Shaping a nanobody against DegU

Let's begin with a lysine. It sits in a loop of the transcriptional regulatory protein DegU, offering a positive charge at a site that also holds acidic side chains and a stretch of hydrophobic helix.

Here is our target: MHKIKILMIEDRKIMRDTIKILLKKTNEIEIVSEADNGEEGLERAIETSADVILLDINLPFMNGFEVAEKVLKINPDKKVLVYSIHNSEYYVAKMFNLGVKGYALKDDSFDFLVEAIKAVYKGKTIISNQIEFKHIRKENLLQIPLQV

And here is our starting nanobody: QVQLQESGGGLVQAGGSLRLSCAASGGTFDFGLMAWFRQAPGKAREFAAGILLIGDSADYEDSVKGRFTISRDNAKNTMYLQMNSLKPEDTAVYYCAAVSLQNILQDNMYKYADYWGKGTQVTVSS

Predicted starting complex, target first:
């Protein structure tokens, strides 16, 4: 069985270890590479053969916006899923304008995280249902492909 | 319903050791993490050490790394904190805490817990 391979960029050790254990129990998804800061995260994201990059925003040395920007400028085909505490339509819009494919909240269920990883792996876009779009049309984010 | 009872605190000379225990009882709360927080006089309560209950991973605040060791005995529902090479700045009330998997995943576990013990005093004299 082919498992979806993840590079996880997350600075909290307990968080990384929890996500890794829970994903391993799915038998469908595995963490194959990790970084605990933005600078190492960027380096690994450029060179990784992982299918999906799971990216936090709050990272030491280089935040997740900068990591996403630099990775996707070098290789727009990288599949990036943001996994963040930040419930903000503006953060979602900023990440999608950079070429990110998904935005999940840490406040979402773990089942939703699994769903989001699978969707991004299949080339779909996905945004947490908990994000309220008051000023930005969600449909425009889901329908706007990044083109060179 | 869930109750956490600390023991093992006391007065010790600098350089000495103490072992704290936290026994969990009651309730059906499904713990993801057990942790020790500490509160020095006049300061905010802060994370000191934690151990993941769905695995064997532990994490430590930088000022206690190498001196403190967290461990657990699942048969007794008891967590331990071995504190070696104690310093006067380790003087604090030490609280046992339990954190749900949900709060771990929400990245809350370094400031928040679902259940707290009453605390045990550790005093390190110079």
């Amino acid at each position: 069985m082919h498992k979806i391979k993840i590079l996880m960029i997350e600075d909290r050790k307990i968080m990384r270890d929890t996500i890794k254990i829970l994903l391993k129990k799915t038998n469908e998804i595995e963490i194959v590479s990790e970084a605990d800061n933005g600078e190492e995260g960027l380096e690994r994201a450029i060179e990784t053969s992982a299918d999906v990059i799971l990216l936090d925003i709050n990272l030491p040395f280089m935040n997740g916006f900068e990591v996403a920007e630099k990775v996707l400028k070098i290789n727009p085909d990288k599949k990036v899923l943001v996994y963040s505490i930040h419930n903000s339509e503006y953060y979602v819009a900023k990440m999608f304008n950079l070429g990110v494919k998904g935005y999940a909240l840490k406040d979402d269920s773990f089942d939703f995280l699994v769903e989001a990883i699978k969707a991004v792996y299949k080339g779909k876009t996905i945004i947490s249902n908990q994000i309220e779009f008051k000023h930005i049309r969600k449909e425009n984010l889901l329908q706007i492909p990044l083109q060179v | 319903q869930v109750q956490l009872q600390e023991s093992g605190g006391g007065l010790v000379q600098a350089g000495g050791s103490l072992r704290l225990s936290c026994a969990a009882s009651g309730g059906t709360f499904d713990f993801g993490l057990m942790a020790w927080f500490r509160q020095a006089p006049g300061k905010a309560r802060e994370f000191a050490a934690g151990i993941l209950l769905i695995g064997d991973s532990a994490d430590y605040e930088d000022s206690v790394k190498g001196r403190f060791t967290i461990s657990r005995d699942n048969a007794k529902n008891t967590m331990y904190l071995q504190m070696n090479s104690l310093k006067p700045e380790d003087t604090a009330v030490y609280y046992c805490a339990a954190v749900s998997l949900q709060n771990i995943l929400q990245d809350n576990m370094y400031k928040y817990a679902d259940y707290w013990g009453k605390g045990t005093q550790v005093t390190v004299s110079s």

Every structure and outcome we discuss is computed, with nothing measured. Numbering runs sequentially along each chain, without an antibody scheme, and mutations always belong to the binder.

At the start, the binder's CDR2 loop lies against target Lys13, Ile14, Asp17 and Ile21. In CDR3, binder Leu105 rests on target Thr18, Leu22 and Phe110, while binder Asp107 forms a salt bridge with our lysine, target Lys106.

Trial 1. As a result of Ile54→Arg + Tyr110→Phe, predicted affinity falls. Both positions keep their partners, target Ile21 and Arg12 respectively, but the new arginine lies near target Lys25. Repulsion may contribute, and we keep the starting design.

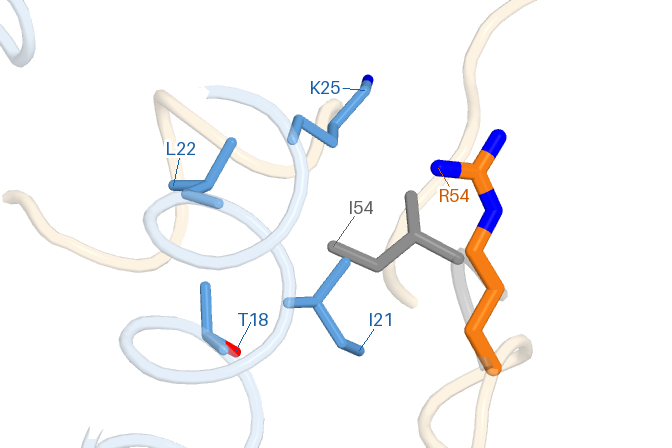
Ile54→Arg beside target Ile21 and Lys25, with the old side chain gray, the new one orange and target residues blue. The close-ups each come from a single predicted structure, whose polar contacts are dashed; the description keeps to bonds found in a majority of the models.

Trial 2. Per the model, Leu33→Tyr + Ile54→Ala + Tyr110→Arg probably lowers affinity. The new CDR1 tyrosine still meets target Ile14, but alanine hardly reaches target Ile21, and arginine gives up the contact with target Arg12. Binder Ser57 also loses its hydrogen bonds.

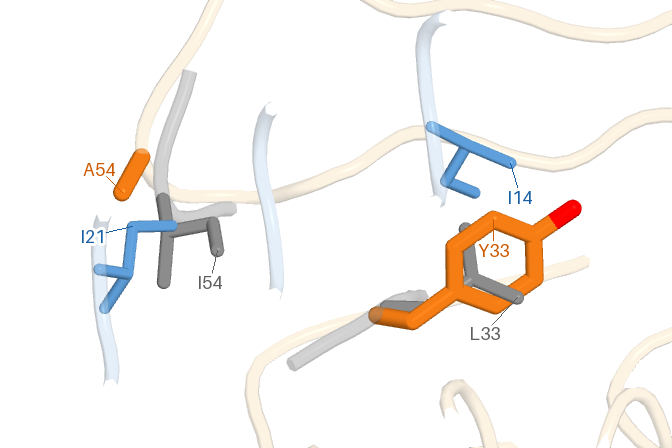
Ile54→Ala + Leu33→Tyr near target Ile14 and Ile21, with the old binder overlaid on the new pose.

Trial 3. With Leu101→Ile + Leu105→Val + Asp107→Thr, predicted binding suffers. The shorter valine trades target Leu22 and Phe110 for Met15 and Tyr83, and neutral threonine cannot keep the salt bridge to target Lys106. Either change could outweigh the isoleucine's new contact with target Ile21.

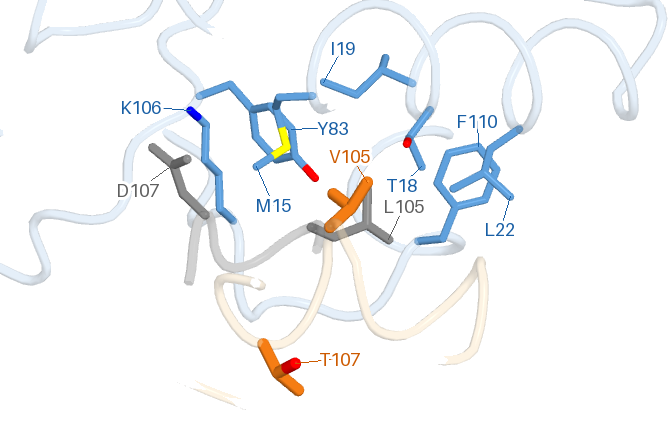
Leu105→Val + Asp107→Thr with target Met15, Leu22, Tyr83 and Lys106.

Trial 4. As a result of Gly55→Ser + Ser57→Glu + Asp107→Tyr, predicted affinity drops sharply. The model cannot place the binder reliably, so we have no new contacts to read. We can only suspect the loss of the aspartate's charge, or glutamate replacing a serine that bonds to acidic target Asp17.

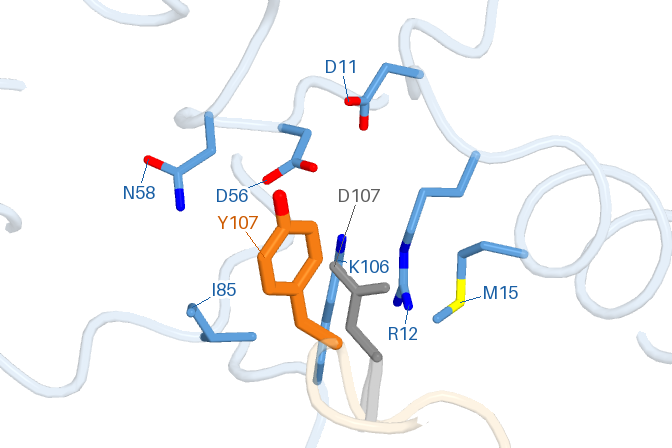
Asp107→Tyr with target Arg12, Asp56 and Lys106.

Trial 5. Per the model, Ile104→Val + Gln106→Lys + Met109→Gly probably boosts affinity. Valine stays on target Thr18, lysine only grazes the target, and glycine gives up target Ile14 and Met15. Elsewhere, binder Leu101 settles onto target Thr18 and Ile21, and binder Asp59 pairs with target Arg12. Perhaps a less bulky CDR3 seats better. We carry all three mutations forward.

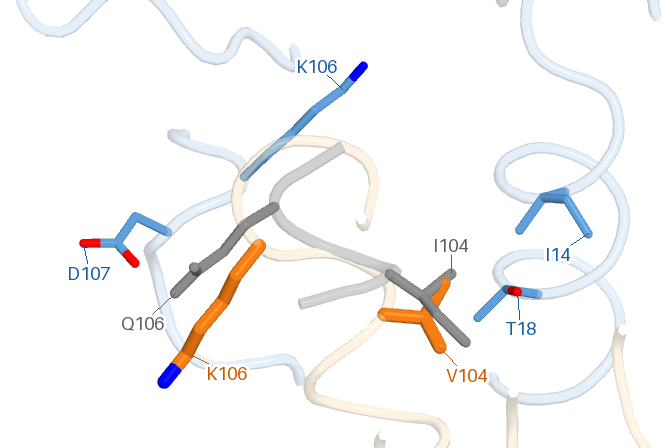
Ile104→Val + Gln106→Lys with target Thr18, Lys106 and Asp107.

Trial 6. With Val104→Ile + Leu105→Ile + Asn108→Ser, modelled binding suffers relative to the best design so far. Binder Ile105 touches more of the target than leucine does, but serine loses the asparagine's hydrogen bond to target Lys106, and binder Leu101 leaves target Ile21. Broader contact at one position need not improve the whole.

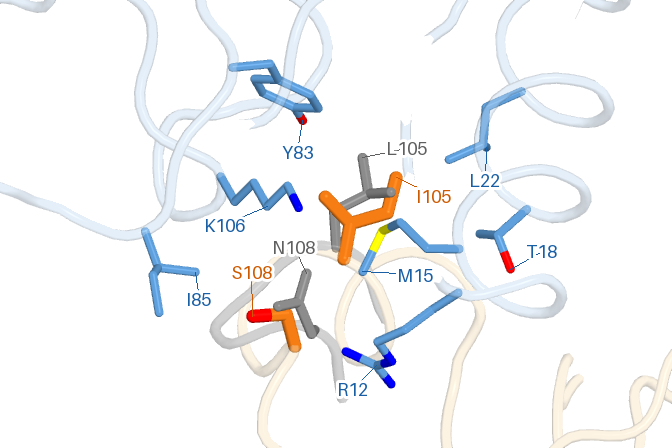
Leu105→Ile + Asn108→Ser with target Arg12, Met15 and Lys106.

Trial 7. As a result of Leu105→Tyr + Tyr110→Phe, much predicted affinity is lost. The new tyrosine hydrogen-bonds to the backbone of target Asp108 and Phe110 but abandons target Thr18 and Leu22. Binder Leu101 and Gln102 also lose helix contacts, suggesting that the ring displaces its neighbours.

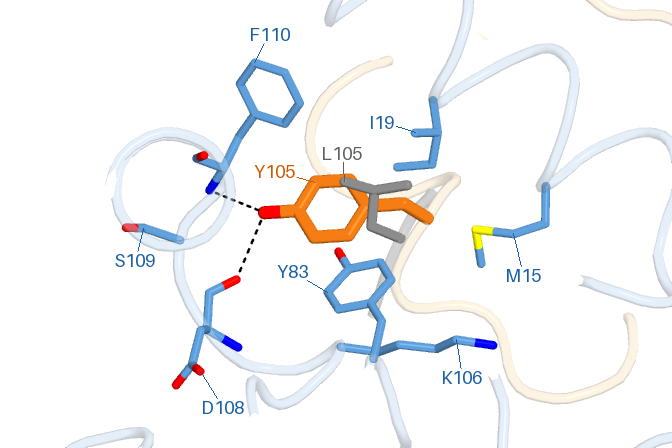
Leu105→Tyr with target Met15, Asp108 and Phe110.

Trial 8. Per the model, Ile54→Glu + Ser57→Thr probably raises affinity. Threonine keeps a hydrogen bond to target Asp17 and, with its extra methyl group, nestles against target Lys13, Ile14 and Asp17. Glutamate still lies on target Ile21 and may suit nearby target Lys25, although no salt bridge appears here. Both CDR2 mutations join the best design so far.

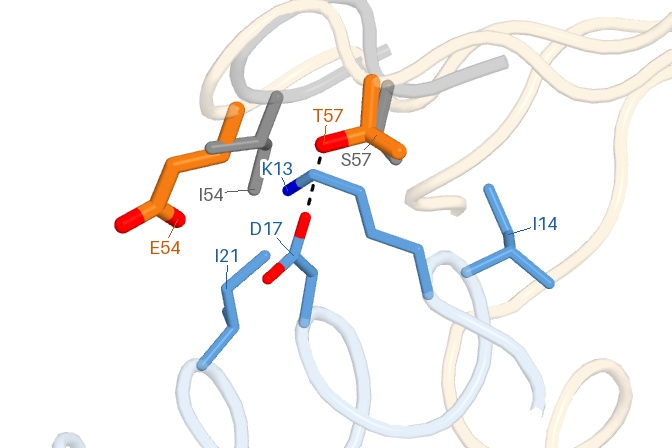
Ser57→Thr + Ile54→Glu with target Lys13, Ile14, Asp17 and Ile21.

Trial 9. With Leu33→Phe + Leu52→Val + Leu105→Ile, predicted binding weakens. Phenylalanine and valine both retain target Ile14, but valine no longer reaches target Asp17. Isoleucine exchanges target Leu22 for Tyr83, Lys106 and Phe110. All these side chains remain hydrophobic, so shape is the likelier issue.

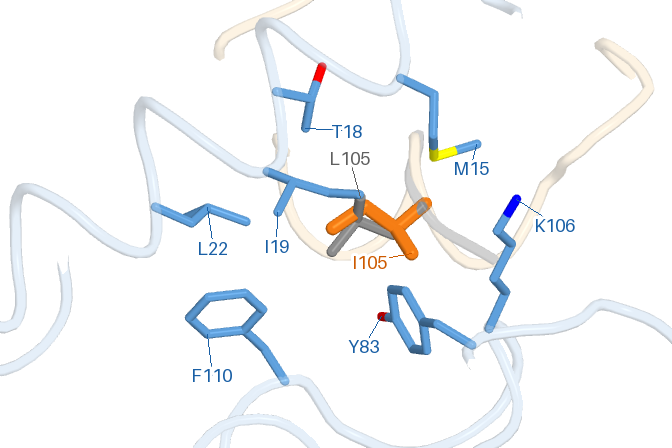
Leu105→Ile with target Leu22, Tyr83 and Phe110.

Trial 10. As a result of Leu33→Thr + Leu101→Lys + Val104→Ile, predicted affinity falls steeply. Where binder Leu101 covers target Thr18, Ile21 and Leu22, lysine finds no lasting contact, plausibly because a charge suits that largely oily patch poorly. Contact with target Ile14 also thins, and a new salt bridge from binder Glu54 to target Lys25 does not compensate.

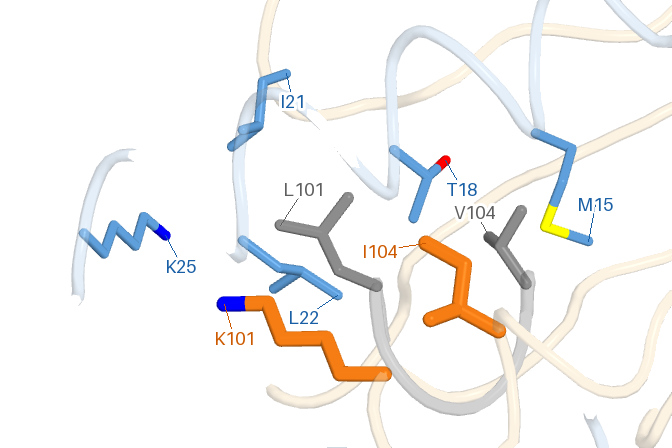
Leu101→Lys + Val104→Ile with target Thr18, Ile21, Leu22 and Lys25.

Trial 11. Per the model, Leu33→Met + Val99→Phe + Asn108→Asp probably boosts affinity. Their own contacts do not explain it: methionine only brushes target Ile14, and the others have no stable partner. The effect may be indirect, since binder Lys106 now forms a salt bridge with target Asp107, and binder Asp107 rests against target Met15. We keep all three.

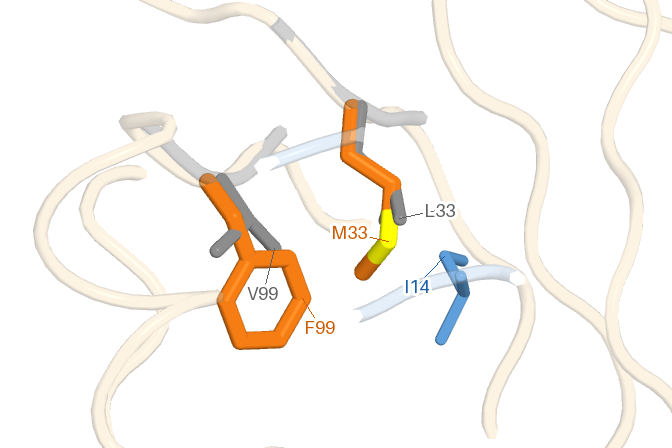
Leu33→Met + Val99→Phe with target Ile14.

Trial 12. With Leu105→Tyr + Asp107→Arg, predicted binding suffers badly. In the best design so far, binder Asp107 pairs with target Arg12 and Lys106. Arginine forfeits those salt bridges and puts a like charge beside target Arg12, while tyrosine again leaves target Thr18.

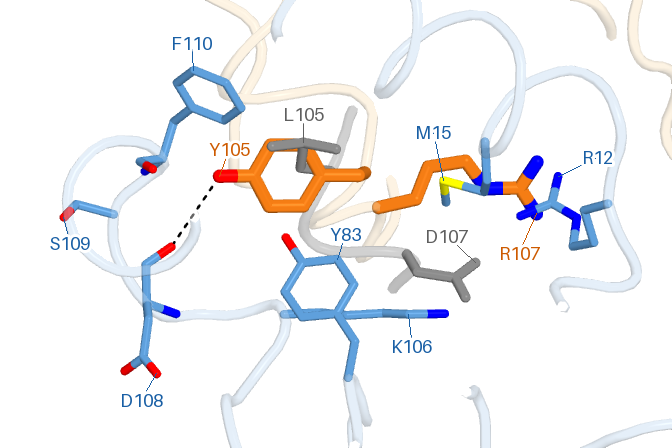
Leu105→Tyr + Asp107→Arg with target Arg12, Lys106 and Phe110.

Trial 13. As a result of Leu52→Lys + Val104→Leu + Leu105→Ala, a great deal of predicted affinity is lost. No dependable arrangement emerges, so we reason from the old contacts. Alanine may be too short to span target Thr18, Ile19, Leu22 and Phe110, and lysine would bring charge to hydrophobic target Ile14.

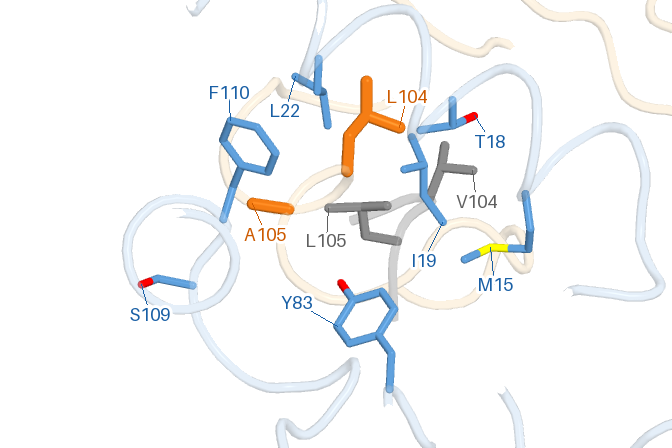
Leu105→Ala + Val104→Leu overlaid on the earlier pose, with target Thr18, Ile19, Leu22 and Phe110.

Trial 14. Per the model, Glu54→Ile + Tyr110→Gly probably lowers affinity. Isoleucine meets target Ile21 as glutamate does, but without the charge, and glycine removes the tyrosine's hydrogen bond to target Arg12. We cannot separate the two effects.

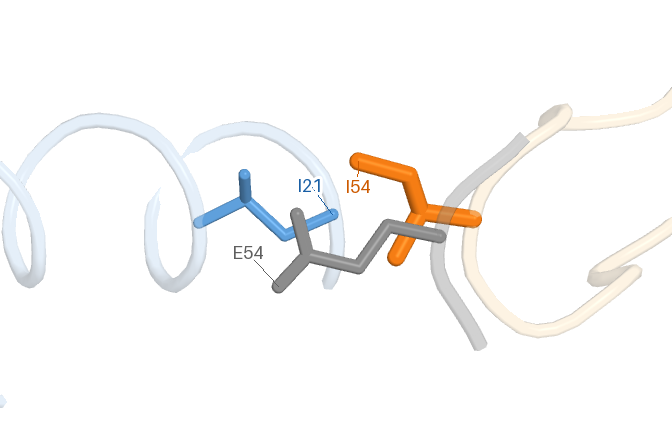
Glu54→Ile with target Ile21.

Trial 15. With Leu105→Asp + Lys106→Ala + Asp107→Ser, modelled binding suffers greatly. The leucine's hydrophobic contacts disappear, along with the salt bridges to target Arg12, Lys106 and Asp107. An aspartate at binder position 105 apparently cannot stand in for the one removed.

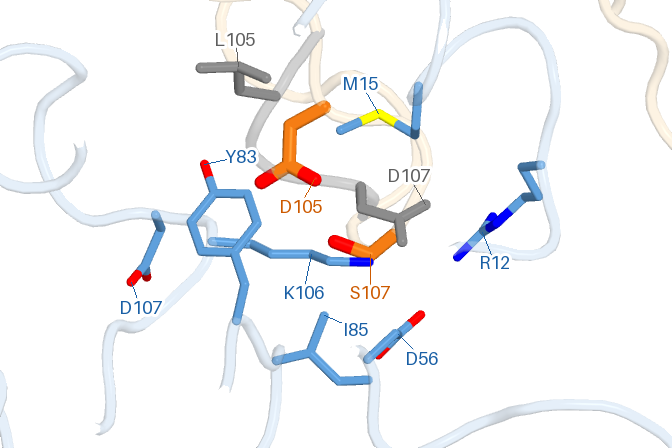
Asp107→Ser + Leu105→Asp with target Arg12, Met15 and Lys106.

Trial 16. As a result of Glu54→Trp + Val104→Tyr + Asp107→Val, predicted affinity drops a long way. Tryptophan only skims target Ile21, and tyrosine meets target Ile14 instead of Thr18. Valine retains target Ile85 but cannot pair with target Arg12 or Lys106, a likely part of the cost.

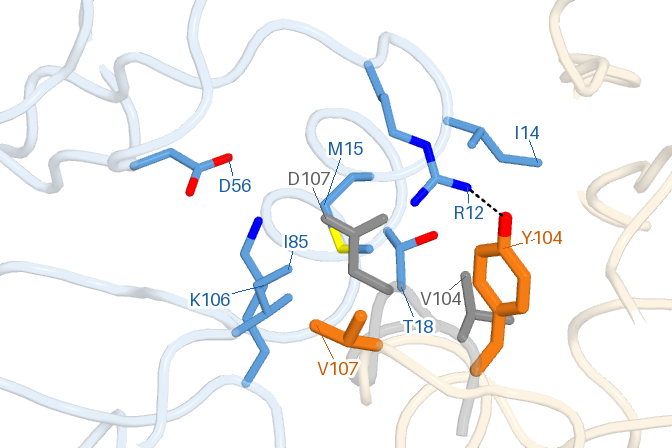
Asp107→Val + Val104→Tyr with target Arg12, Ile14, Ile85 and Lys106.

Trial 17. Per the model, Glu54→Tyr + Thr57→Ile + Gln102→Asn probably lowers affinity by a wide margin. Tyrosine keeps target Ile21, but isoleucine has no hydroxyl to offer target Asp17. Asparagine, a carbon shorter than glutamine, loses the hydrogen bonds to the backbone of target Asp108 and Phe110, presumably for lack of reach.

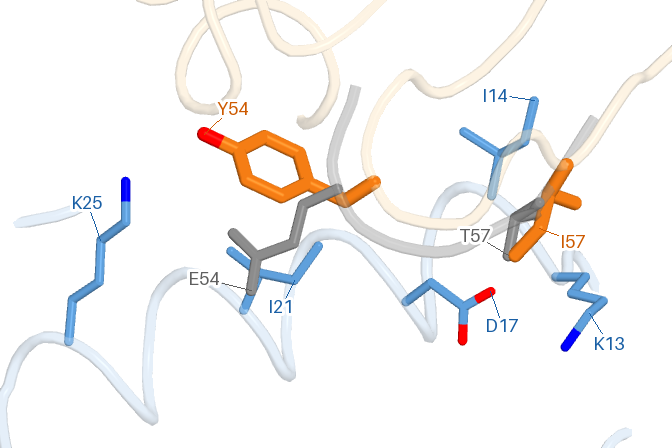
Thr57→Ile + Glu54→Tyr with target Lys13, Asp17 and Ile21.

Trial 18. With Leu101→Ile + Leu105→Phe, predicted binding suffers severely. Phenylalanine keeps the leucine's partners and adds target Met15, so its own contacts explain little. Isoleucine loses target Ile21, however, and binder Asp59 and Lys106 lose their salt bridges, suggesting a wider shift in fit.

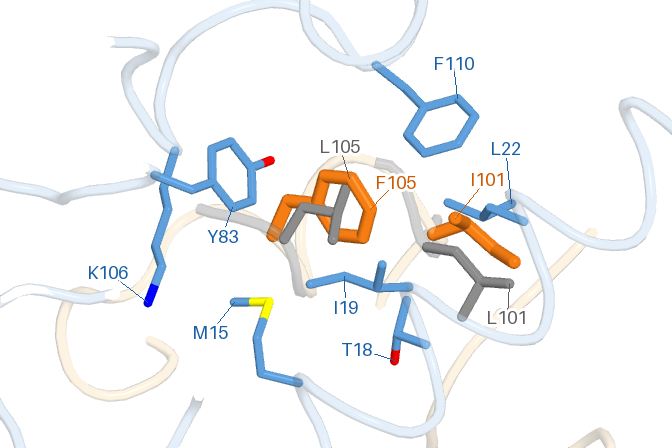
Leu105→Phe + Leu101→Ile with target Met15, Thr18, Leu22 and Phe110.

Our best design overall comes from trial 11 and is predicted to bind far better than the start, with a confidently modelled interface. It carries Leu33→Met + Ile54→Glu + Ser57→Thr + Val99→Phe + Ile104→Val + Gln106→Lys + Asn108→Asp + Met109→Gly.

Here is its sequence: QVQLQESGGGLVQAGGSLRLSCAASGGTFDFGMMAWFRQAPGKAREFAAGILLEGDTADYEDSVKGRFTISRDNAKNTMYLQMNSLKPEDTAVYYCAAFSLQNVLKDDGYKYADYWGKGTQVTVSS

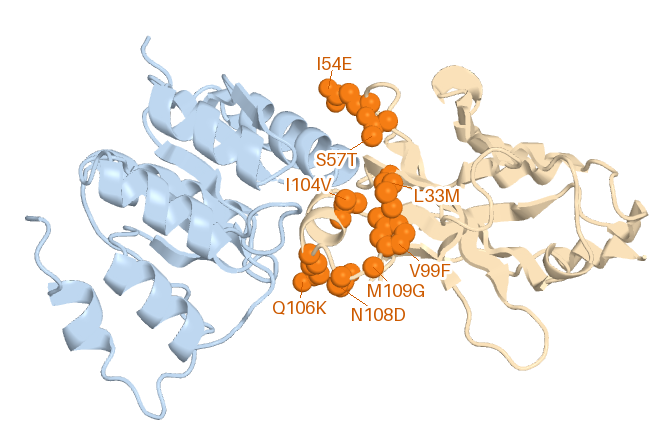
The whole final complex, with the target pale blue, the binder pale orange and side chains that differ from the start as orange spheres.

So what does DegU want? Mutations always come in groups here, so each preference is an inference. Along the target helix, from Thr18 to Leu22, the predictions favor moderately sized aliphatic side chains: binder Leu101, Val104 and Leu105. Beside them, they favor binder Asp107 pairing with target Arg12 and Lys106, despite nearby target Glu10 and Asp56. Binder Lys106 answers target Asp107, binder Gln102 reaches the target backbone, and binder Tyr110 hydrogen-bonds to target Arg12.

In CDR2, the predictions favor leucine at 52 against target Ile14, glutamate at 54 over target Ile21, a small hydroxyl-bearing threonine at 57 for target Asp17, and aspartate at 59 for target Arg12.

They argue against a positive charge at binder positions 52, 54 or 101, and most consistently against removing the binder's acid at 107 or replacing its leucine at 105, even with a side chain that touches more of the target.